The target was the immunity MXAN-0049 protein domain-containing protein from Pseudomonas.

Target sequence: MKLLGIKSLVSNVGALISLRDVKGRLSKFFIWNEIDGGFLKFTVPRGEAQAGITPRRLQVVDYLETDIGIPVFSRKAKDRLLEVAPGEVEFYECVVVCKGEEYSFFLGKILKYLPLIDEQRSTFRLLAEGERLLDDAVYKDGTIAEFYMARDREFCERLVVSSQFVELCKQGGLEVGFSKP

Starting minibinder sequence: MSKESKKRVARLFRLFRSLVSRFFRAGGDEDIYVAAVLSLPPDEASEARIEKAYRAFIKARKR

Structure prediction before any mutation:
């Protein structure tokens, strides 16, 4: 199974959606699994499209990247993933603001956390108090549990997709880009 | 320019984004400087600013 990085086609310059993550609740729920999502029953997260994103492109693409690493999907992508790959991603409403106008999208909570990183072949940068960052990442090339989208169980900000996800996008006509992980 | 340069800049940008993600995990508030740097394309023209932001962010976390 080949691992890929997922990439937005919304701009040529890597423009992101800026989320306002009050007290880290979005990060803690969507990335780190440290709290439940109860606050989302009462709030709809808002993101702001960075310069380089146009309303026209925003309405065509099916995947957006955010500054904190939470994936954002169109309704078309959400519906496709729920139908073809149930149990891979939970979806929560969000609003993206671009040039003063609001557009409906969905934040994705990735449900699978897998030991994706080859620790013996990867390099790391040490932070204070024993924390480390993944520097030059090498992913395992052996058998991994089947998945469509996954985060690494230690370096949770790292998100990858599988060849199955690429095929799901192609067959569904989804405007989603891919790269090396 | 070379593909090696593009790989180096992409790696640096990923390091910075990872550090920022962990900052927000700890409950940090959005820093206007961080937001500005993350708005830059991860290309060679932005490399010095991204590297400066990475080093400043690392220094700030040690406090």
């Amino acid at each position: 199974m080949k691992l890929l990085g997922i990439k937005s086609l919304v701009s040529n310059v890597g423009a992101l959606i800026s989320l306002r993550d009050v007290k880290g609740r979005l990060s803690k729920f969507f990335i780190w699994n440290e709290i439940d999502g109860g606050f989302l029953k009462f709030t709809v997260p808002r993101g702001e499209a960075q310069a380089g994103i146009t309303p026209r492109r925003l309405q065509v693409v099916d995947y957006l990247e955010t500054d904190i690493g939470i994936p954002v999907f169109s309704r078309k992508a959400k519906d496709r993933l729920l139908e073809v790959a149930p149990g891979e991603v939970e979806f929560y409403e969000c609003v993206v603001v671009c040039k003063g106008e609001e557009y409906s999208f969905f934040l994705g909570k990735i449900l699978k956390y897998l030991p994706l990183i080859d620790e013996q072949r990867s390099t790391f940068r040490l932070l204070a108090e024993g924390e480390r960052l993944l520097d030059d990442a090498v992913y395992k090339d052996g058998t991994i549990a089947e998945f469509y989208m996954a985060r690494d169980r230690e370096f949770c900000e790292r998100l990858v997709v599988s060849s199955q996800f690429v095929e799901l996008c192609k067959q569904g006509g989804l405007e989603v880009g891919f790269s090396k992980p | 320019m070379s593909k090696e340069s593009k790989k180096r800049v992409a790696r640096l940008f990923r390091l910075f984004r990872s550090l920022v993600s962990r900052f927000f995990r700890a409950g940090g508030d959005e820093d206007i400087y961080v937001a500005a740097v993350l708005s830059l394309p991860p290309d060679e023209a932005s490399e010095a600013r991204i590297e400066k932001a990475y080093r400043a962010f690392i220094k700030a976390r040690k406090r």

All structures and outcomes described here are unverified predictions from a structural model, not measurements.

The first step made the changes F57Y and I58R in the binder's third helix. This variant was predicted to associate with the target less readily than the running best, then the starting design, and was set aside. Binder Phe57 had made no lasting contact, and Ile58 had only grazed target Leu127. The variant could not be placed reliably, so its contacts offered no explanation.

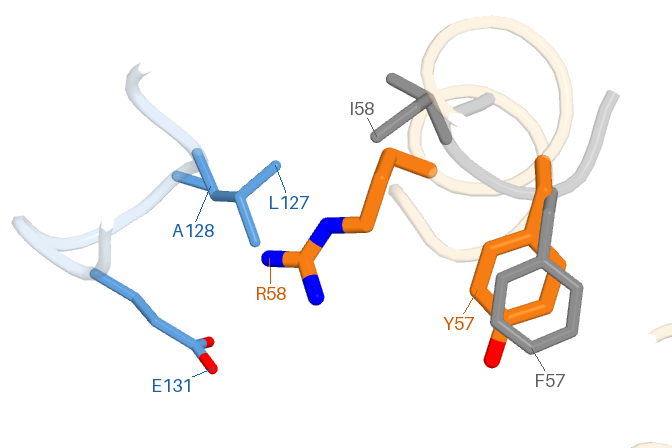
F57Y and I58R overlaid on the earlier pose near target Leu127, Ala128 and Glu131, with old side chains gray, new ones orange and target residues blue. In every panel, a dashed line is a polar contact in that particular model; some don't hold up in repeat predictions, and the text doesn't count them.

In the binder's first helix, R17Q, S18A and V20K together boosted predicted binding, giving a new running best. Binder Gln17 kept the hydrogen bond to the target's Thr66 backbone but gave up the salt bridge to Glu65. Binder Ala18 still rested against target Glu157, without serine's hydrogen bond. Where Val20 had been idle, binder Lys20 lay against target Asp67 and Ile68 and formed a salt bridge with Asp67. That charge pair plausibly outweighed the losses, though this step could not separate the changes.

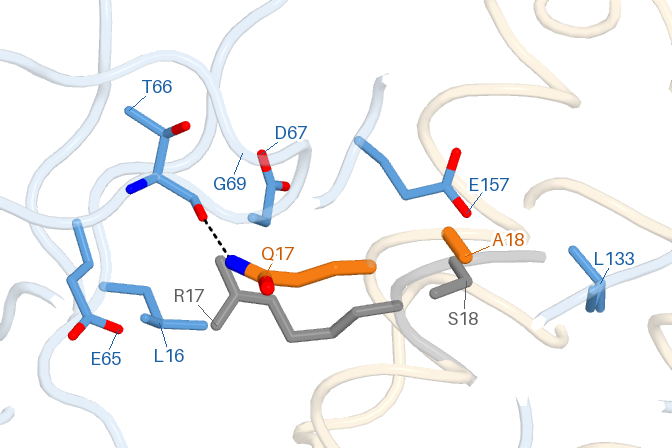
R17Q and S18A beside target Glu65, Thr66 and Glu157.

With R14G in the first helix and D29L in a loop, the binder was predicted to underperform the running best by a wide margin, and both were dropped. Binder Arg14 had leaned on target Arg158, while Asp29 had no steady partner. No dependable pose emerged. Glycine removes the side chain and tends to loosen helices, which may have contributed.

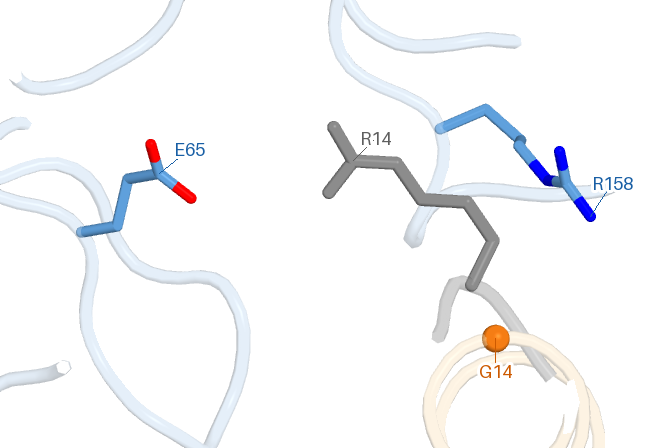
R14G near target Glu65 and Arg158.

Per the model, R14V and R22H, both in the first helix, probably lowered affinity sharply, and neither was kept. Binder Arg22 had formed salt bridges with target Glu131 and Glu157, hydrogen-bonded to the Arg132 backbone, and lain against Trp32, Leu127 and Leu133. Histidine, shorter and mostly neutral, seemed unlikely to maintain that network. However, the pose was uncertain, and replacing binder Arg14 may also have mattered.

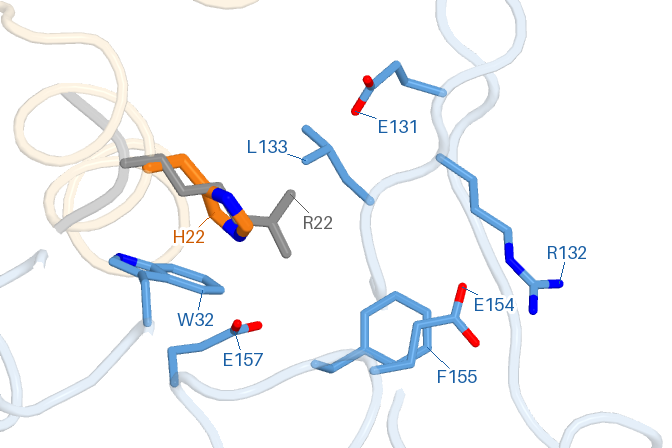
R22H among target Trp32, Glu131, Arg132, Leu133 and Glu157.

Carrying R11H, F24E and R25W along the first helix, the binder was severely impaired in predicted binding, so the running best stood. Binder Arg11 had touched target Asp135, Phe24 had covered Asp21 and Ile68, and Arg25 had lain on Trp32 while pairing with Glu34. The model found no convincing placement. Removing positive charges and adding a negative one probably suited this acidic surface poorly.

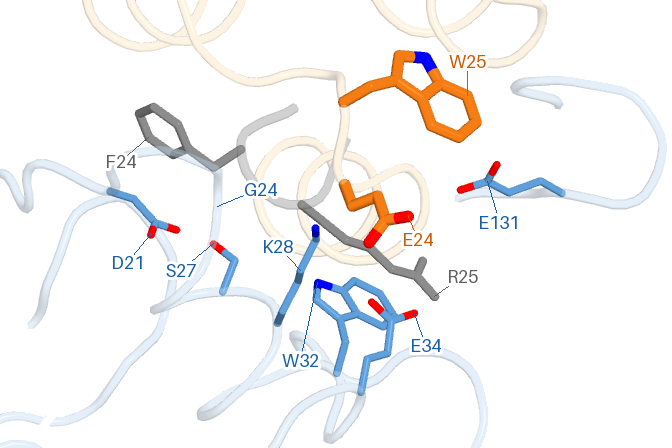
F24E and R25W overlaid on the earlier pose near target Asp21, Trp32 and Glu34.

Following Y54M and F57Y in the third helix, the target was expected to be bound better than by the running best, and both were carried forward. Binder Met54 lost tyrosine's hydrogen bond to the target's Leu126 backbone but nestled against Arg125 as well as Leu127. Binder Tyr57 now met target Leu127 and hydrogen-bonded to Glu131, a bond phenylalanine's ring cannot make, and Ile50 reached target Arg125. Since F57Y had fared worse alongside I58R, its value may have depended on the surrounding residues.

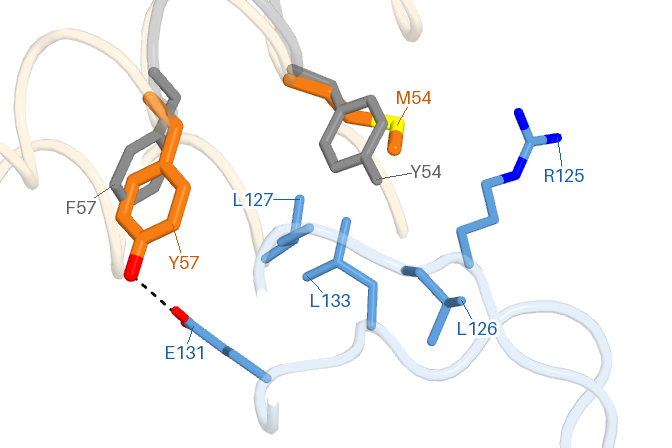
Y54M and F57Y beside target Arg125, Leu127 and Glu131.

The next step combined R14Q, Q17R and K20A in the first helix. The variant was predicted to associate far less readily than the running best and was discarded. The salt bridge to target Glu65 passed from binder position 14 to Arg17, which lacked glutamine's bond to the Thr66 backbone. Binder Ala20 only brushed target Asp67, losing the charge pair. The binder also shifted, breaking contacts from its Phe13 to target Leu16, Arg22 to the Arg132 backbone, and Ile50 to Arg125.

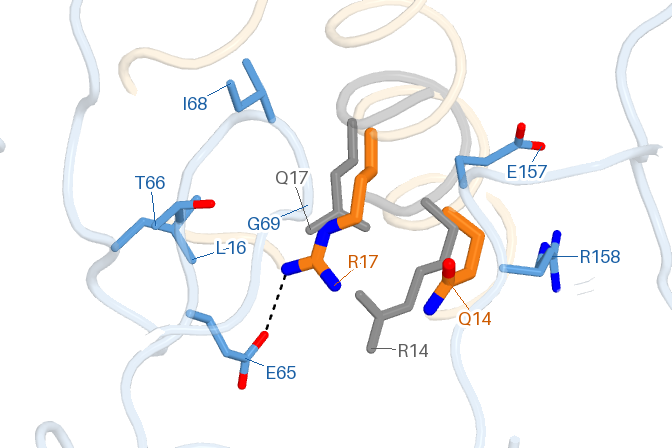
R14Q and Q17R near target Glu65, Thr66 and Arg158.

In the same helix, F13A, A18R and S21N greatly reduced predicted binding and were not retained. Binder Phe13 had rested on target Leu16 and Glu65, Ala18 had sat against Glu157, and Ser21 had hydrogen-bonded to Trp32 while touching Ile68. Without a trustworthy pose, the cause stayed open. Losing the aromatic ring or crowding the sites of small side chains could each have hurt.

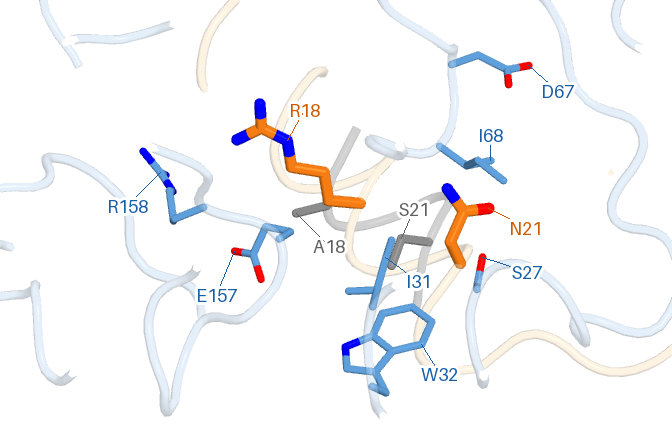
A18R and S21N near target Trp32, Ile68 and Glu157.

With only R14Q and Q17R in place, the binder roughly matched the running best in predicted binding and did not replace it. Binder Gln14 stayed against target Arg158, while Arg17 took over the Glu65 salt bridge, apparently compensating. The bond to the target's Thr66 backbone and binder Ile50's contact with Arg125 were lost. This variant differed from the much poorer R14Q, Q17R and K20A variant only in retaining Lys20. That isolated the lysine's importance in this background, probably as an anchor on target Asp67.

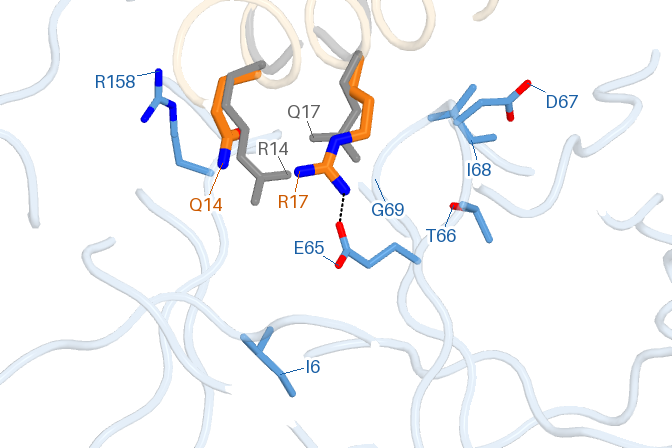
R14Q and Q17R near target Glu65, Asp67, Gly69 and Arg158.

Per the model, Q17R with L40M in a loop and R49V in the third helix probably lowered affinity, and the set was dropped. Binder Arg17 kept glutamine's contacts and paired with target Glu65, but Arg14 lost its own bridge there, suggesting that the arginines competed for one partner. Binder Ile50 also left target Arg125. Binder positions 40 and 49 had no steady contact before or after, though indirect effects remained possible.

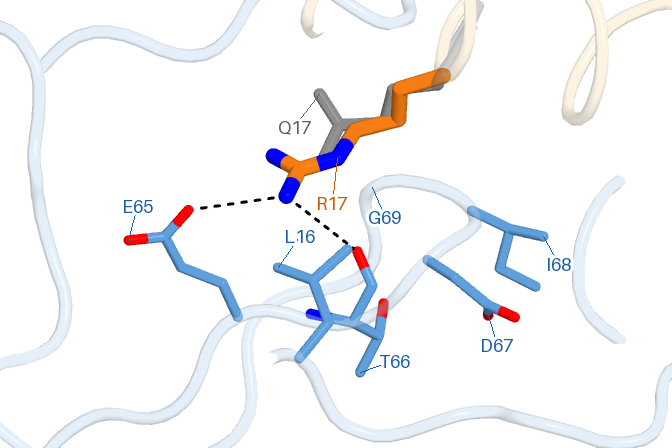
Q17R beside target Glu65, Thr66, Ile68 and Gly69.

Carrying Q17P, K20A and L40M, the binder was heavily impaired in predicted binding, leaving the running best unchanged. No reliable pose was found. Proline probably distorted the first helix where binder Gln17 had bonded to the target's Thr66 backbone, and alanine again removed the charge facing target Asp67. Binder Leu40 had no lasting contact to lose.

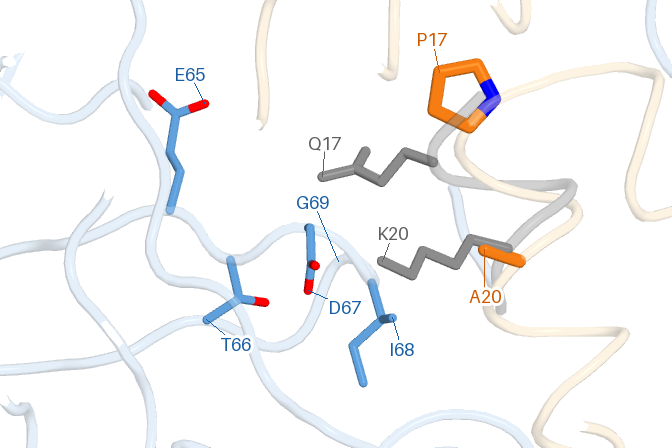
Q17P and K20A near target Thr66, Asp67 and Ile68.

Following R11F and A18N in the first helix and R61L in the third, the target was expected to be bound far worse than by the running best, and none was kept. Binder Arg11, although close to the like-charged target Arg125, had paired with Asp135, and Arg61 had paired with Glu131. Nonpolar replacements could sustain neither salt bridge, and binder Asn18 added bulk beside target Glu157. These explanations were tentative because the pose was unresolved.

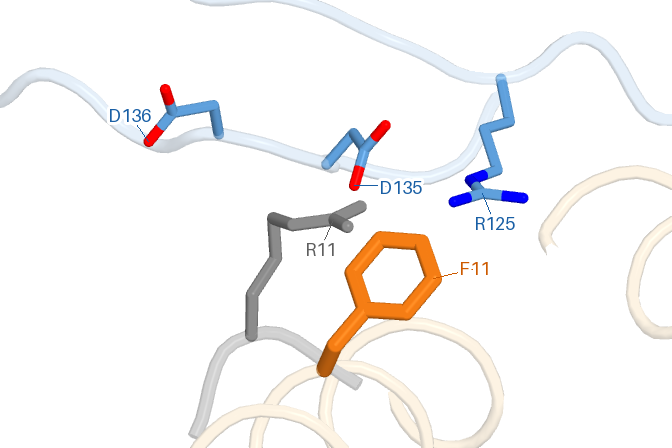
R11F overlaid on the earlier pose near target Arg125, Asp135 and Asp136.

The next step introduced I32E and V34E in the second helix and D43N in a loop. The variant was predicted to associate more readily than the running best and succeeded it. None of these positions held a steady target contact before or after. Elsewhere, binder Gln17 gained a hydrogen bond to target Glu65, while Ile50 lost touch with Arg125. The contacts did not clearly explain the gain.

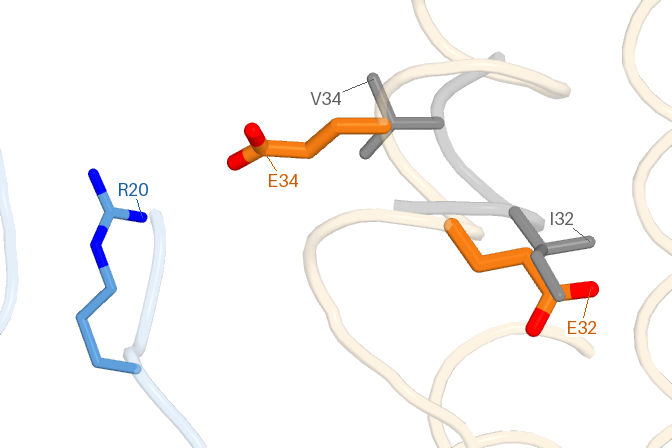
I32E and V34E with target Arg20.

In this binder, K6A in the first helix and A53L in the third boosted predicted binding, and both were carried forward. Neither position engaged the target in either form, so the effect was presumably indirect, perhaps through helix stability. Binder Val9 now touched target Val13, Gln17 met Asp67, and Lys20 hydrogen-bonded to the target's Leu19 backbone. Binder Phe24 slipped off target Ile68.

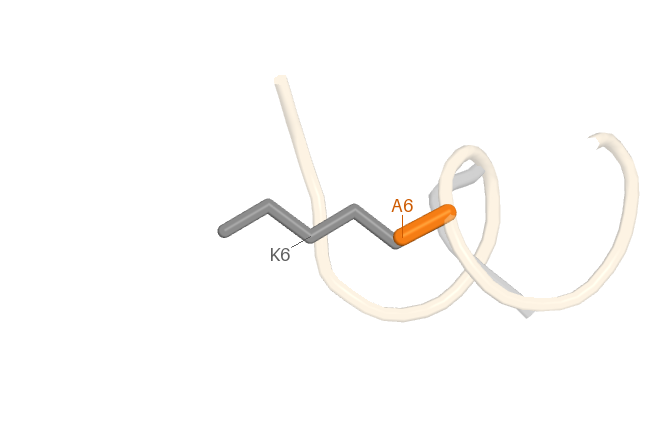
K6A, with no target residue close enough to be drawn.

With P42G and E44L in a loop and I58R in the third helix, the binder about matched the running best in predicted binding and was not adopted. Binder Arg58 hydrogen-bonded to the target's backbone at Leu126 and Leu127, where isoleucine had made only glancing contact. Binder Leu44 skimmed target Asp67, and Gly42 had no steady partner. Binder Ser21 gained bonds to target Ser27 and Trp32, while Phe13 traded Gly14 and Ala15 for Leu16, and Val9 left Val13. Gains and losses appeared to cancel.

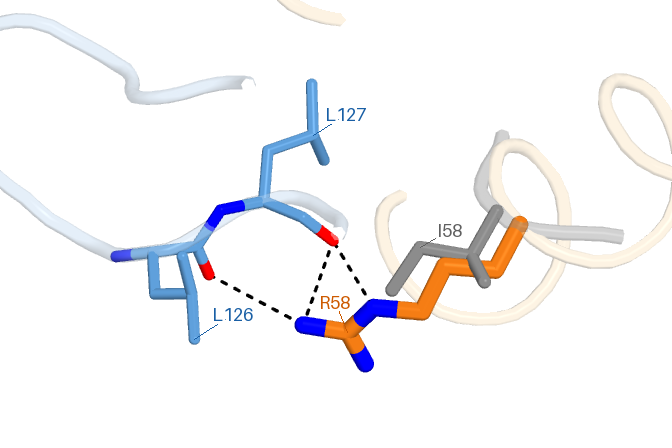
I58R beside target Leu126 and Leu127.

The best design overall carried K6A, R17Q, S18A, V20K, I32E, V34E, D43N, A53L, Y54M and F57Y. It was predicted to bind far better than the starting design, with a confidently modelled interface.

Final sequence: MSKESAKRVARLFRLFQALKSRFFRAGGDEDEYEAAVLSLPPNEASEARIEKLMRAYIKARKR

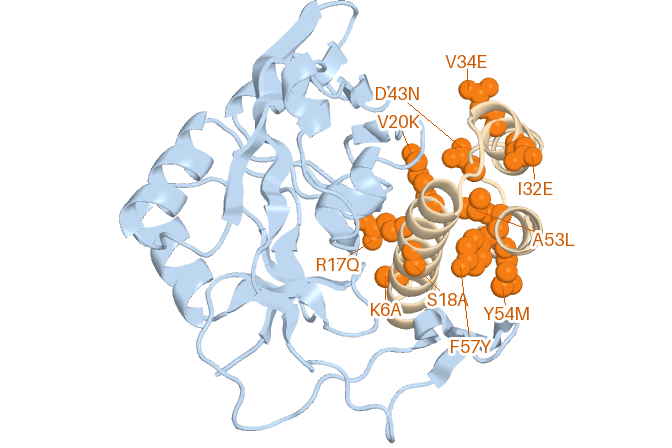
The final complex, with the target pale blue, the binder pale orange and side chains that differ from the start shown as orange spheres.

The predictions favored a first helix presenting long, positive side chains to the target's acidic residues. The best evidence was for binder Lys20 against target Asp67. Binder Arg22 bridged target Glu131 and Glu157, Arg11 paired with Asp135, and Arg25 with Glu34, though these were only tested alongside other changes. Target Glu65 seemed to need just one positive partner, from binder position 14 or 17.

Between the charges, the favored binder had glutamine at 17 for the target's Thr66 backbone and small residues at 18 and 21. Nonpolar side chains supplied the packing: binder Phe13 on target Gly14 and Ala15, and binder Leu15 and Leu19 on target Leu133. In the third helix, the predictions favored binder Met54 and Tyr57 against target Leu127, Tyr57 and Arg61 bonding to Glu131, and Glu47 pairing with Arg125.

The model disfavored combinations that stripped away the interface's positive charges, put glycine or proline into the first helix, or enlarged binder positions 18 and 21. Changes away from the interface could also improve predicted binding, for reasons the contacts left unclear.